Student: The target is an HPr family phosphocarrier protein from Lentisphaerota, possibly one domain of it.

Target sequence: MASKTVTIQNPHGIHVRPAMLIVKATQGYSGTITVCRPGETEINLNSALALMALALRLGDTVTVCVNGPDEKQKCNEISELIASKFDFPDT

Starting nanobody, numbered sequentially along its chain: QVQLVESGGGLVQAGGSLRLSCAASGITLSGVSVGWYRQAPGKERELVAGIVWVDGKTYYADSVKGRFTISRDNAKNTVYLQMNSLKPEDTAVYYCAALDEYTTLRAYWGQGTQVTVSS

Structure prediction before any mutation:
Amino acid sequence: MASKTVTIQNPHGIHVRPAMLIVKATQGYSGTITVCRPGETEINLNSALALMALALRLGDTVTVCVNGPDEKQKCNEISELIASKFDFPDT
Amino acid sequence: QVQLVESGGGLVQAGGSLRLSCAASGITLSGVSVGWYRQAPGKERELVAGIVWVDGKTYYADSVKGRFTISRDNAKNTVYLQMNSLKPEDTAVYYCAALDEYTTLRAYWGQGTQVTVSS
């Protein structure tokens, strides 16, 4: 099992569009990926709805846990996506 | 052409109940994740309740746990939100969304139904 805790950087948090993109990155992974807020029960990251149920806003922390093939690399990949600022990119 | 139509909103006194319906055409709701969202004036849209297609699990916002129940009638291609013990804080436009998060990776939204809870 690999785990990593990250802070939400999206100004509007993890709503439908960011949630769908994050869950897309979990597709095809043969192991398990779970997420939780500090002190709360883990939920499977198998749906944008599951991720949105955490109601993550700018500045919130979340822990990503991965158990399976290449779990350290996968955990880093998903954690970085969750912490990214992709909701409203400006150039 | 996917269409979601919400109904069942209205004006109700605090402590009352309403049942919202989301009827779908052009998409089979038992094959997608379905959520109810709400948006109050000046606030962001928030998830209220949802059913995940993959495992059938339901999720509820903390503010509605124990008061709201999401359910599905596959024969009618319809999802419901039973809202009990309503509070003025539940006043919002309620939206149904179908999330095809496996095949098309698209979200489909209804036009919304107004729920107003008076003191």
């Amino acid at each position: 099992m690999a785990s990593k805790t990250v802070t939400i950087q999206n100004p509007h948090g993890i709503h439908v569009r960011p949630a769908m993109l994050i869950v897309k990155a979990t597709q095809g992974y043969s192991g398990t990926i779970t997420v939780c807020r500090p002190g709360e029960t883990e939920i499977n990251l198998n749906s944008a709805l599951a991720l949105m149920a955490l109601a993550l806003r700018l500045g919130d922390t979340v822990t990503v846990c991965v158990n399976g093939p290449d779990e350290k690399q996968k955990c880093n990949e998903i954690s970085e996506l969750i912490a990214s600022k992709f909701d409203f990119p400006d150039t | 052409q996917v269409q979601l139509v919400e109904s069942g909103g209205g004006l109700v006194q605090a402590g009352g109940s309403l049942r919202l319906s989301c009827a779908a055409s052009g998409i089979t709701l038992s094959g997608v994740s379905v959520g109810w969202y709400r948006q109050a004036p000046g606030k962001e849209r928030e998830l209220v309740a949802g059913i995940v297609w993959v495992d059938g699990k339901t999720y509820y916002a903390d503010s509605v746990k124990g008061r709201f129940t999401i359910s599905r009638d596959n024969a009618k291609n319809t999802v419901y939100l039973q809202m009990n013990s309503l509070k003025p804080e539940d006043t919002a436009v309620y939206y149904c969304a179908a999330l095809d998060e496996y095949t098309t990776l698209r979200a489909y939204w209804g036009q919304g139904t107004q729920v107003t809870v008076s003191s």

Where does it sit?

Tutor: On a largely hydrophobic helical patch including the target's V16, M20, L49 and A53, bordered by polar K24, Q27 and S47. Every structure and binding effect here is computed, not measured.

Student: The first candidate has T58→I in the nanobody's CDR2 and L105→Y in CDR3. T58 has no steady contact, while L105 rests against the target's K24. What happens?

Tutor: It ranks better and becomes the current lead. Y105 reaches the target's V23, K24 and Q27, hydrogen-bonding to Q27. I58 makes no steady contact, so the broad ring and its hydroxyl are the likelier cause.

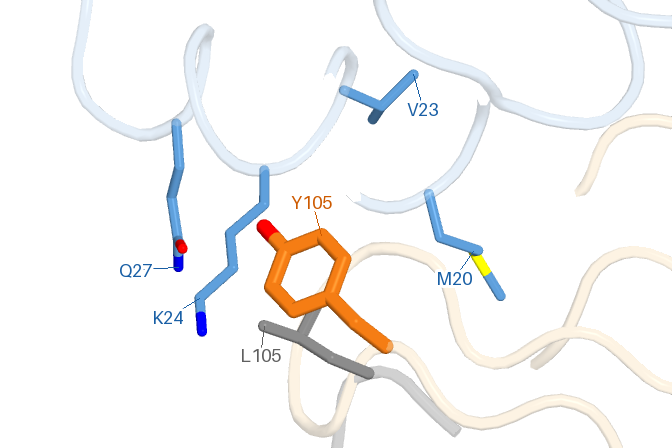
L105→Y beside the target's V23, K24 and Q27, with the old side chain gray, the new orange and target residues blue. These views use one predicted model apiece and draw its polar contacts as dashes; a bond that most other predictions lack is treated as absent in the text.

Student: Next come I51→Y in CDR2 and E101→I in CDR3. I51 grazes the target's L49; E101 contacts its M20 and hydrogen-bonds to S47 and the backbone of A48 and L49.

Tutor: That ranks far worse, with no reliable placement. Isoleucine's side chain cannot make those hydrogen bonds, a plausible cause, though Y51 may contribute.

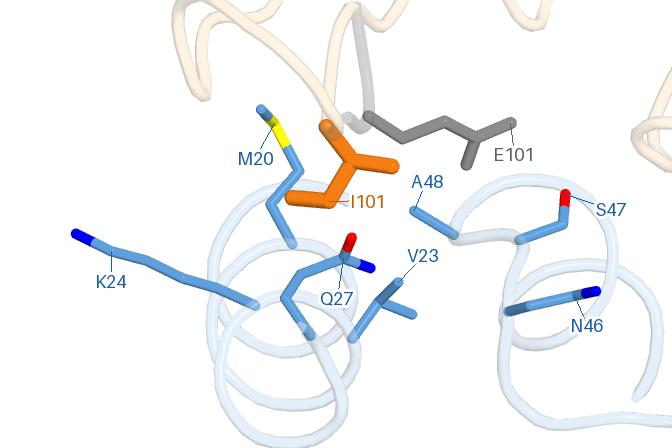
E101→I near the target's M20, S47 and A48.

Student: What about V54→Y in CDR2 with Y105→R? V54 skims the target's N46, and Y105 covers V23, K24 and Q27.

Tutor: The predicted effect is strongly negative, and the pose is uncertain. Arginine removes the ring and may repel the target's K24, but bulk at 54 could also matter.

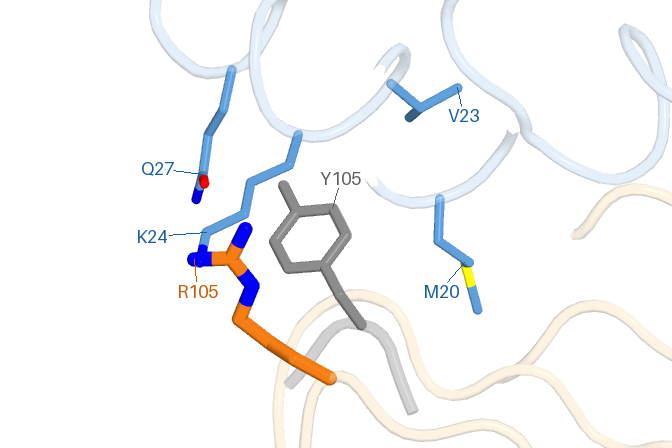
Y105→R laid onto the current lead's pose, near the target's V23, K24 and Q27.

Student: And Y59→P in CDR2 with R106→T in CDR3? Y59 lies against the target's I43, A50 and A53; R106 brushes M20.

Tutor: The ranking is about unchanged, so the current lead stays. P59 keeps only A53, and T106 still brushes M20. The contacts don't explain why losing so much costs so little.

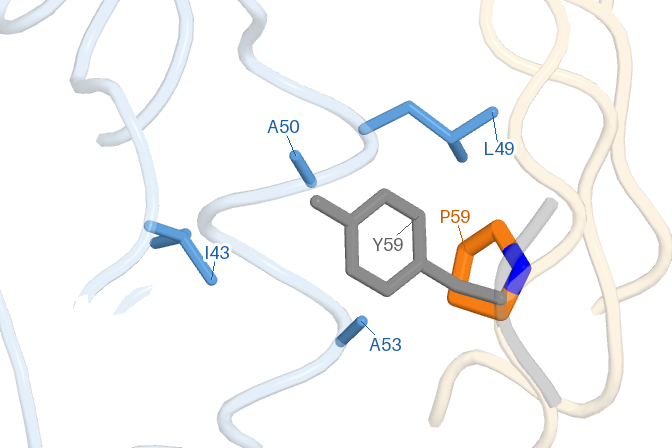
Y59→P beside the target's I43, A50 and A53.

Student: Suppose we take E101→Q and R106→G, changing the hydrogen-bond partner of the target's S47 and the residue grazing M20?

Tutor: They are predicted to diminish binding sharply, leaving no trustworthy pose. Glutamine is nearly glutamate's shape but neutral, so charge may matter at the backbone NH groups opening the target's helix. Glycine could also loosen CDR3.

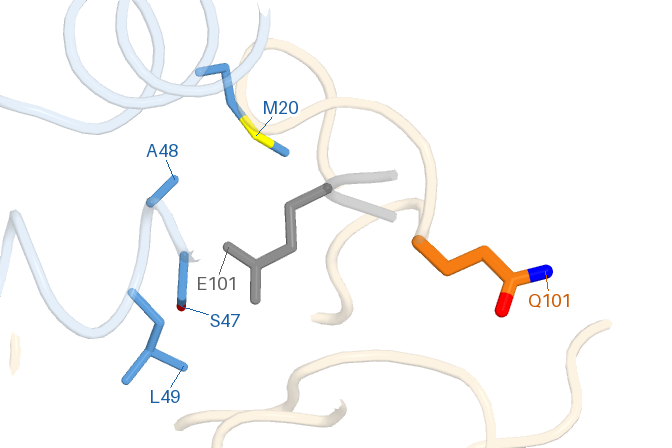
E101→Q laid onto the current lead's pose, near the target's S47, A48 and L49.

Student: Within CDR3, how do L99→V and D100→W fare? L99 presses on the target's M20, which D100 hardly reaches.

Tutor: They rank far worse, without a dependable pose. Valine shortens a hydrophobic contact, and tryptophan may crowd the loop.

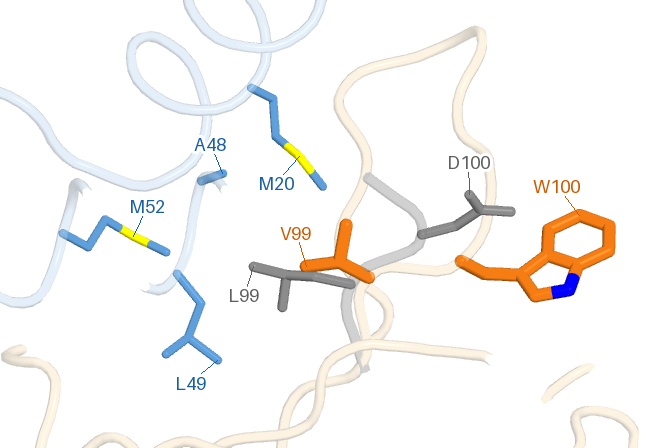
L99→V and D100→W laid onto the current lead's pose, near the target's M20 and L49.

Student: Then L99→N with Y105→H, where leucine meets the target's M20 and tyrosine spans V23, K24 and Q27?

Tutor: The predicted effect is heavily negative, with no convincing placement. Asparagine brings polarity to a greasy patch and histidine offers a smaller ring; either could be responsible.

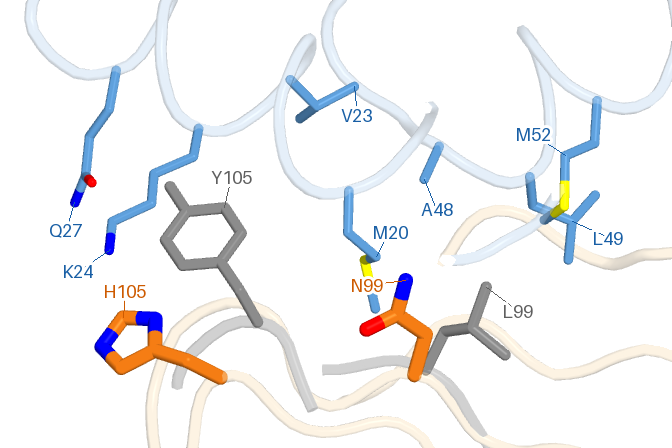
Y105→H and L99→N laid onto the current lead's pose, near the target's M20, K24 and Q27.

Student: In CDR2, consider V52→I and Y59→W. V52 touches the target's S47, L49 and A50, and Y59 its I43, A50 and A53.

Tutor: This candidate ranks worse. I52 loses S47, and W59 retains only A53. Proline lost the same contacts at 59 without an evident penalty, so added bulk seems the likelier problem.

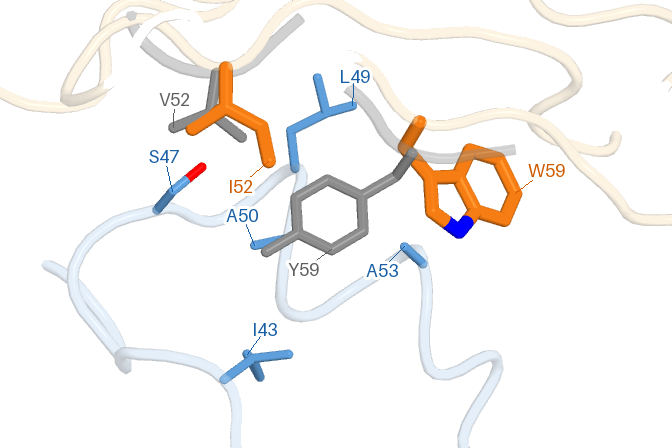
V52→I and Y59→W beside the target's I43, S47, A50 and A53.

Student: What if L99→V is paired with R106→N? Both old residues face the target's M20, R106 only faintly.

Tutor: The pair is predicted to diminish binding. V99 still meets M20 and N106 grazes it, but the nanobody's E101 loses M20 and its bond to L49's backbone, and framework W109 loses V16. A pose survives, suggesting that W100 contributed to the earlier collapse.

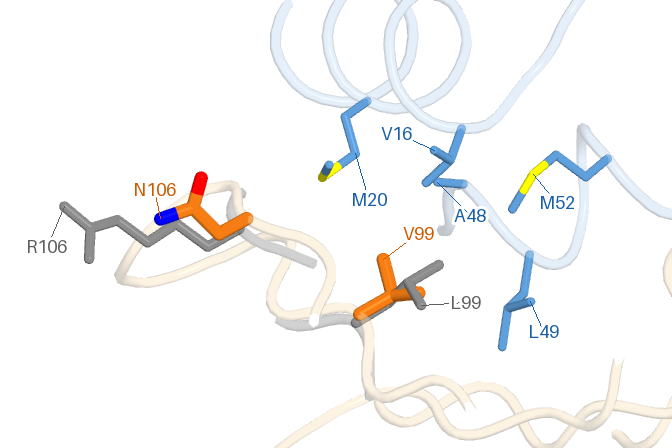
L99→V and R106→N near the target's V16, M20 and L49.

Student: Now G35→F in CDR1 with Y105→L. G35 scarcely touches the target's L49, while Y105 contacts V23, K24 and Q27.

Tutor: The predicted effect is negative. F35 gains contact with the target's L49 and M52, but L105 gives up V23 and the hydrogen bond to Q27. That fits a preference for tyrosine, though F35 may share the blame.

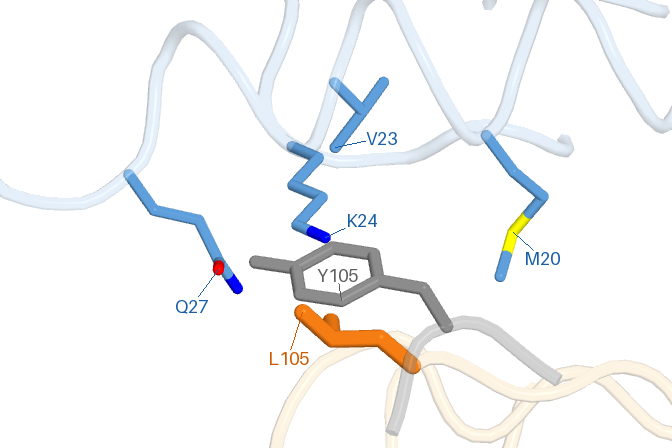
Y105→L beside the target's V23, K24 and Q27.

Student: How about G35→W with Y102→L in CDR3? The old residues just brush the target's L49 and Q27, respectively.

Tutor: It ranks worse. W35 reaches the target's L49 and M52, but framework Y37 loses M52 and framework L47 loses A53. L102 has no steady contact. The large ring may push the framework away.

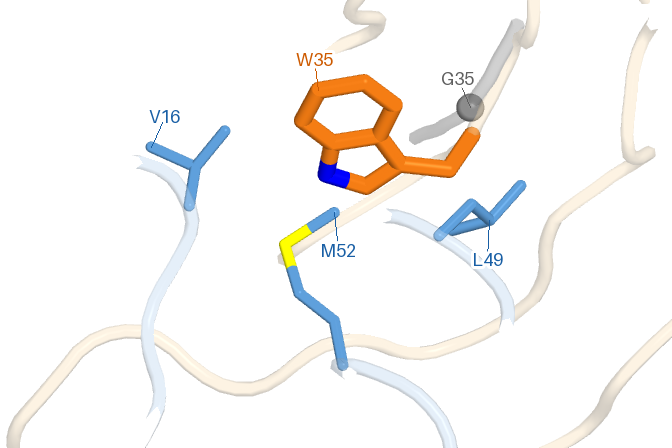
G35→W beside the target's V16, L49 and M52.

Student: And V52→L with V54→N? V52 sits against the target's S47, L49 and A50, while V54 skims N46.

Tutor: They are predicted to diminish binding. L52 loses A50, and N54 finds no steady partner. Both larger residues tried at 52 drop a contact, suggesting valine fits more neatly.

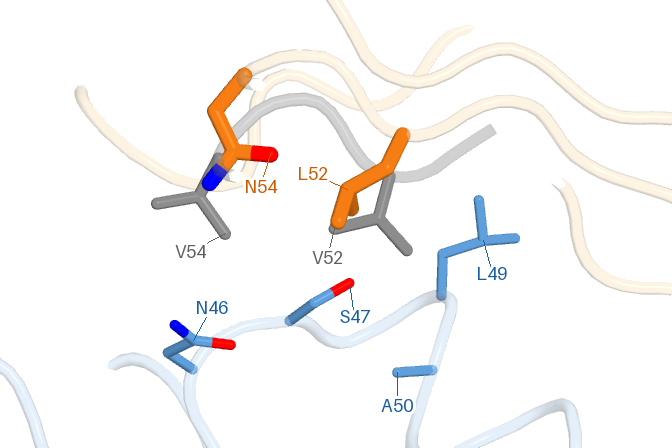
V52→L and V54→N near the target's N46, S47, L49 and A50.

Student: Next, D100→E with Y102→L. D100 grazes the target's M20, and Y102 grazes Q27.

Tutor: The predicted effect is positive, making this the current lead. E100 still only grazes M20, while L102's backbone hydrogen-bonds to Q27. The loop may settle differently, since leucine's side chain cannot form that bond. It also points to W35 as the earlier liability.

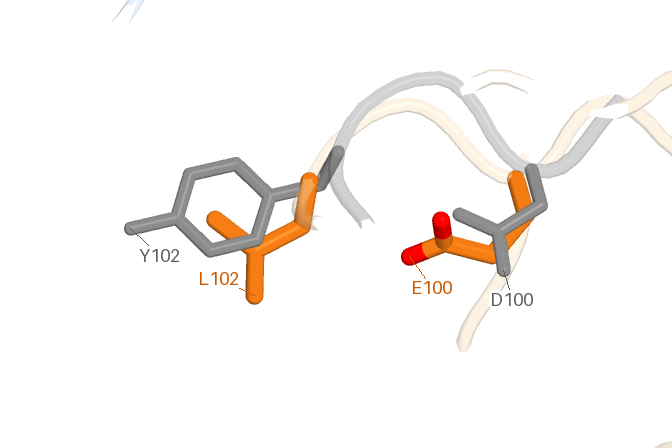
Y102→L and D100→E, with no target residue near enough to be drawn.

Student: What follows from S33→F in CDR1 and E101→T? S33 touches the target's L49; E101 bonds to S47 and the backbone of A48 and L49.

Tutor: The candidate ranks far worse and has no reliable pose. Threonine is neutral and probably too short for glutamate's bonds, while F33 may crowd L49.

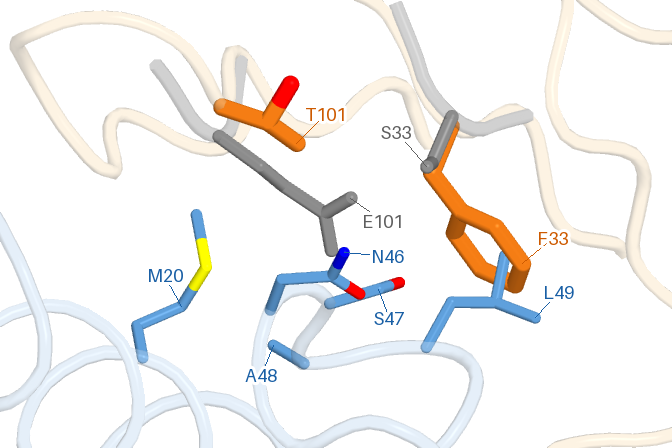
E101→T and S33→F laid onto the current lead's pose, near the target's S47, A48 and L49.

Student: And V54→F with L99→F? V54 lightly touches the target's N46, and L99 now nestles against both M20 and L49.

Tutor: These are predicted to diminish binding greatly, and the placement is uncertain. Phenylalanine may overfill leucine's space, though both candidates with a ring at 54 lose their pose.

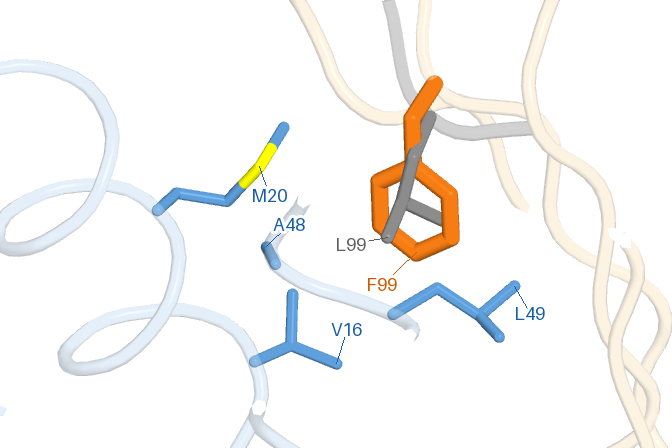
L99→F laid onto the current lead's pose, near the target's M20 and L49.

Student: Then G31→T in CDR1 with R106→E? G31 has no steady contact, and R106 skims the target's M20.

Tutor: This is predicted to boost binding and becomes the current lead. T31 has no steady partner and E106 still skims M20, so contacts don't explain the gain.

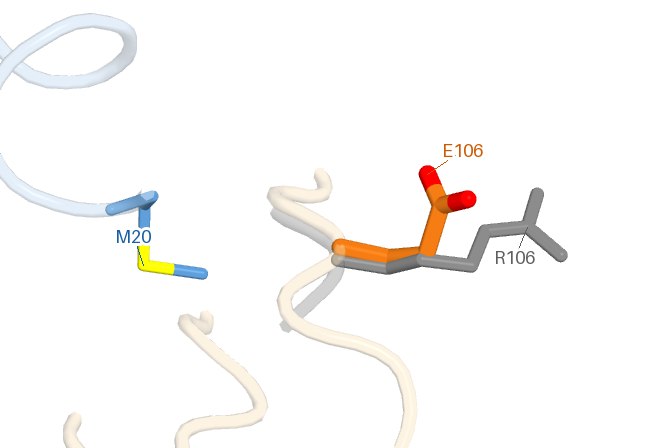
R106→E near the target's M20.

Student: Which design is best overall?

Tutor: That one, which ranks far better than the start and has a confidently predicted interface. It carries G31→T, T58→I, D100→E, Y102→L, L105→Y and R106→E.

Final sequence: QVQLVESGGGLVQAGGSLRLSCAASGITLSTVSVGWYRQAPGKERELVAGIVWVDGKIYYADSVKGRFTISRDNAKNTVYLQMNSLKPEDTAVYYCAALEELTTYEAYWGQGTQVTVSS

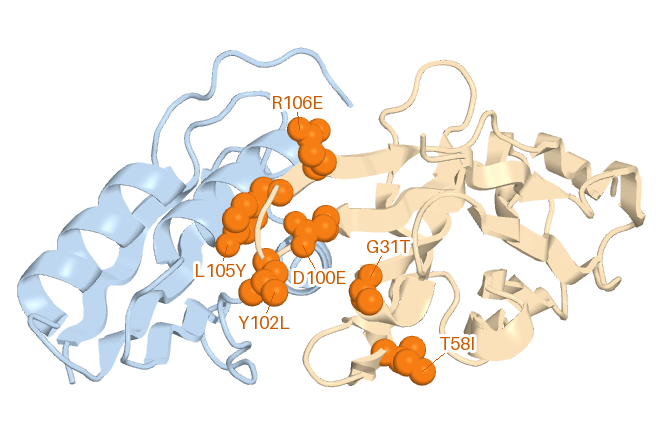
The final complex, with the target pale blue, the nanobody pale orange and changed side chains as orange spheres.

Student: So what does this target want?

Tutor: The predictions favor glutamate at nanobody position 101, bonding to the target's S47 and neighboring backbone; tyrosine at 105 across V23, K24 and Q27; leucine at 99 between M20 and L49; and compact valine at 52. L102 adds a backbone bond to Q27. In the framework, Y37, L47 and W109 cover the hydrophobic patch, while E44 bonds to the target's H12 and H15.

They disfavor uncharged replacements at 101, losing Y105, changing L99, enlarging 52 or 59, and rings at 33, 35 or 54. Because every swap comes with a partner, these individual preferences remain inferences.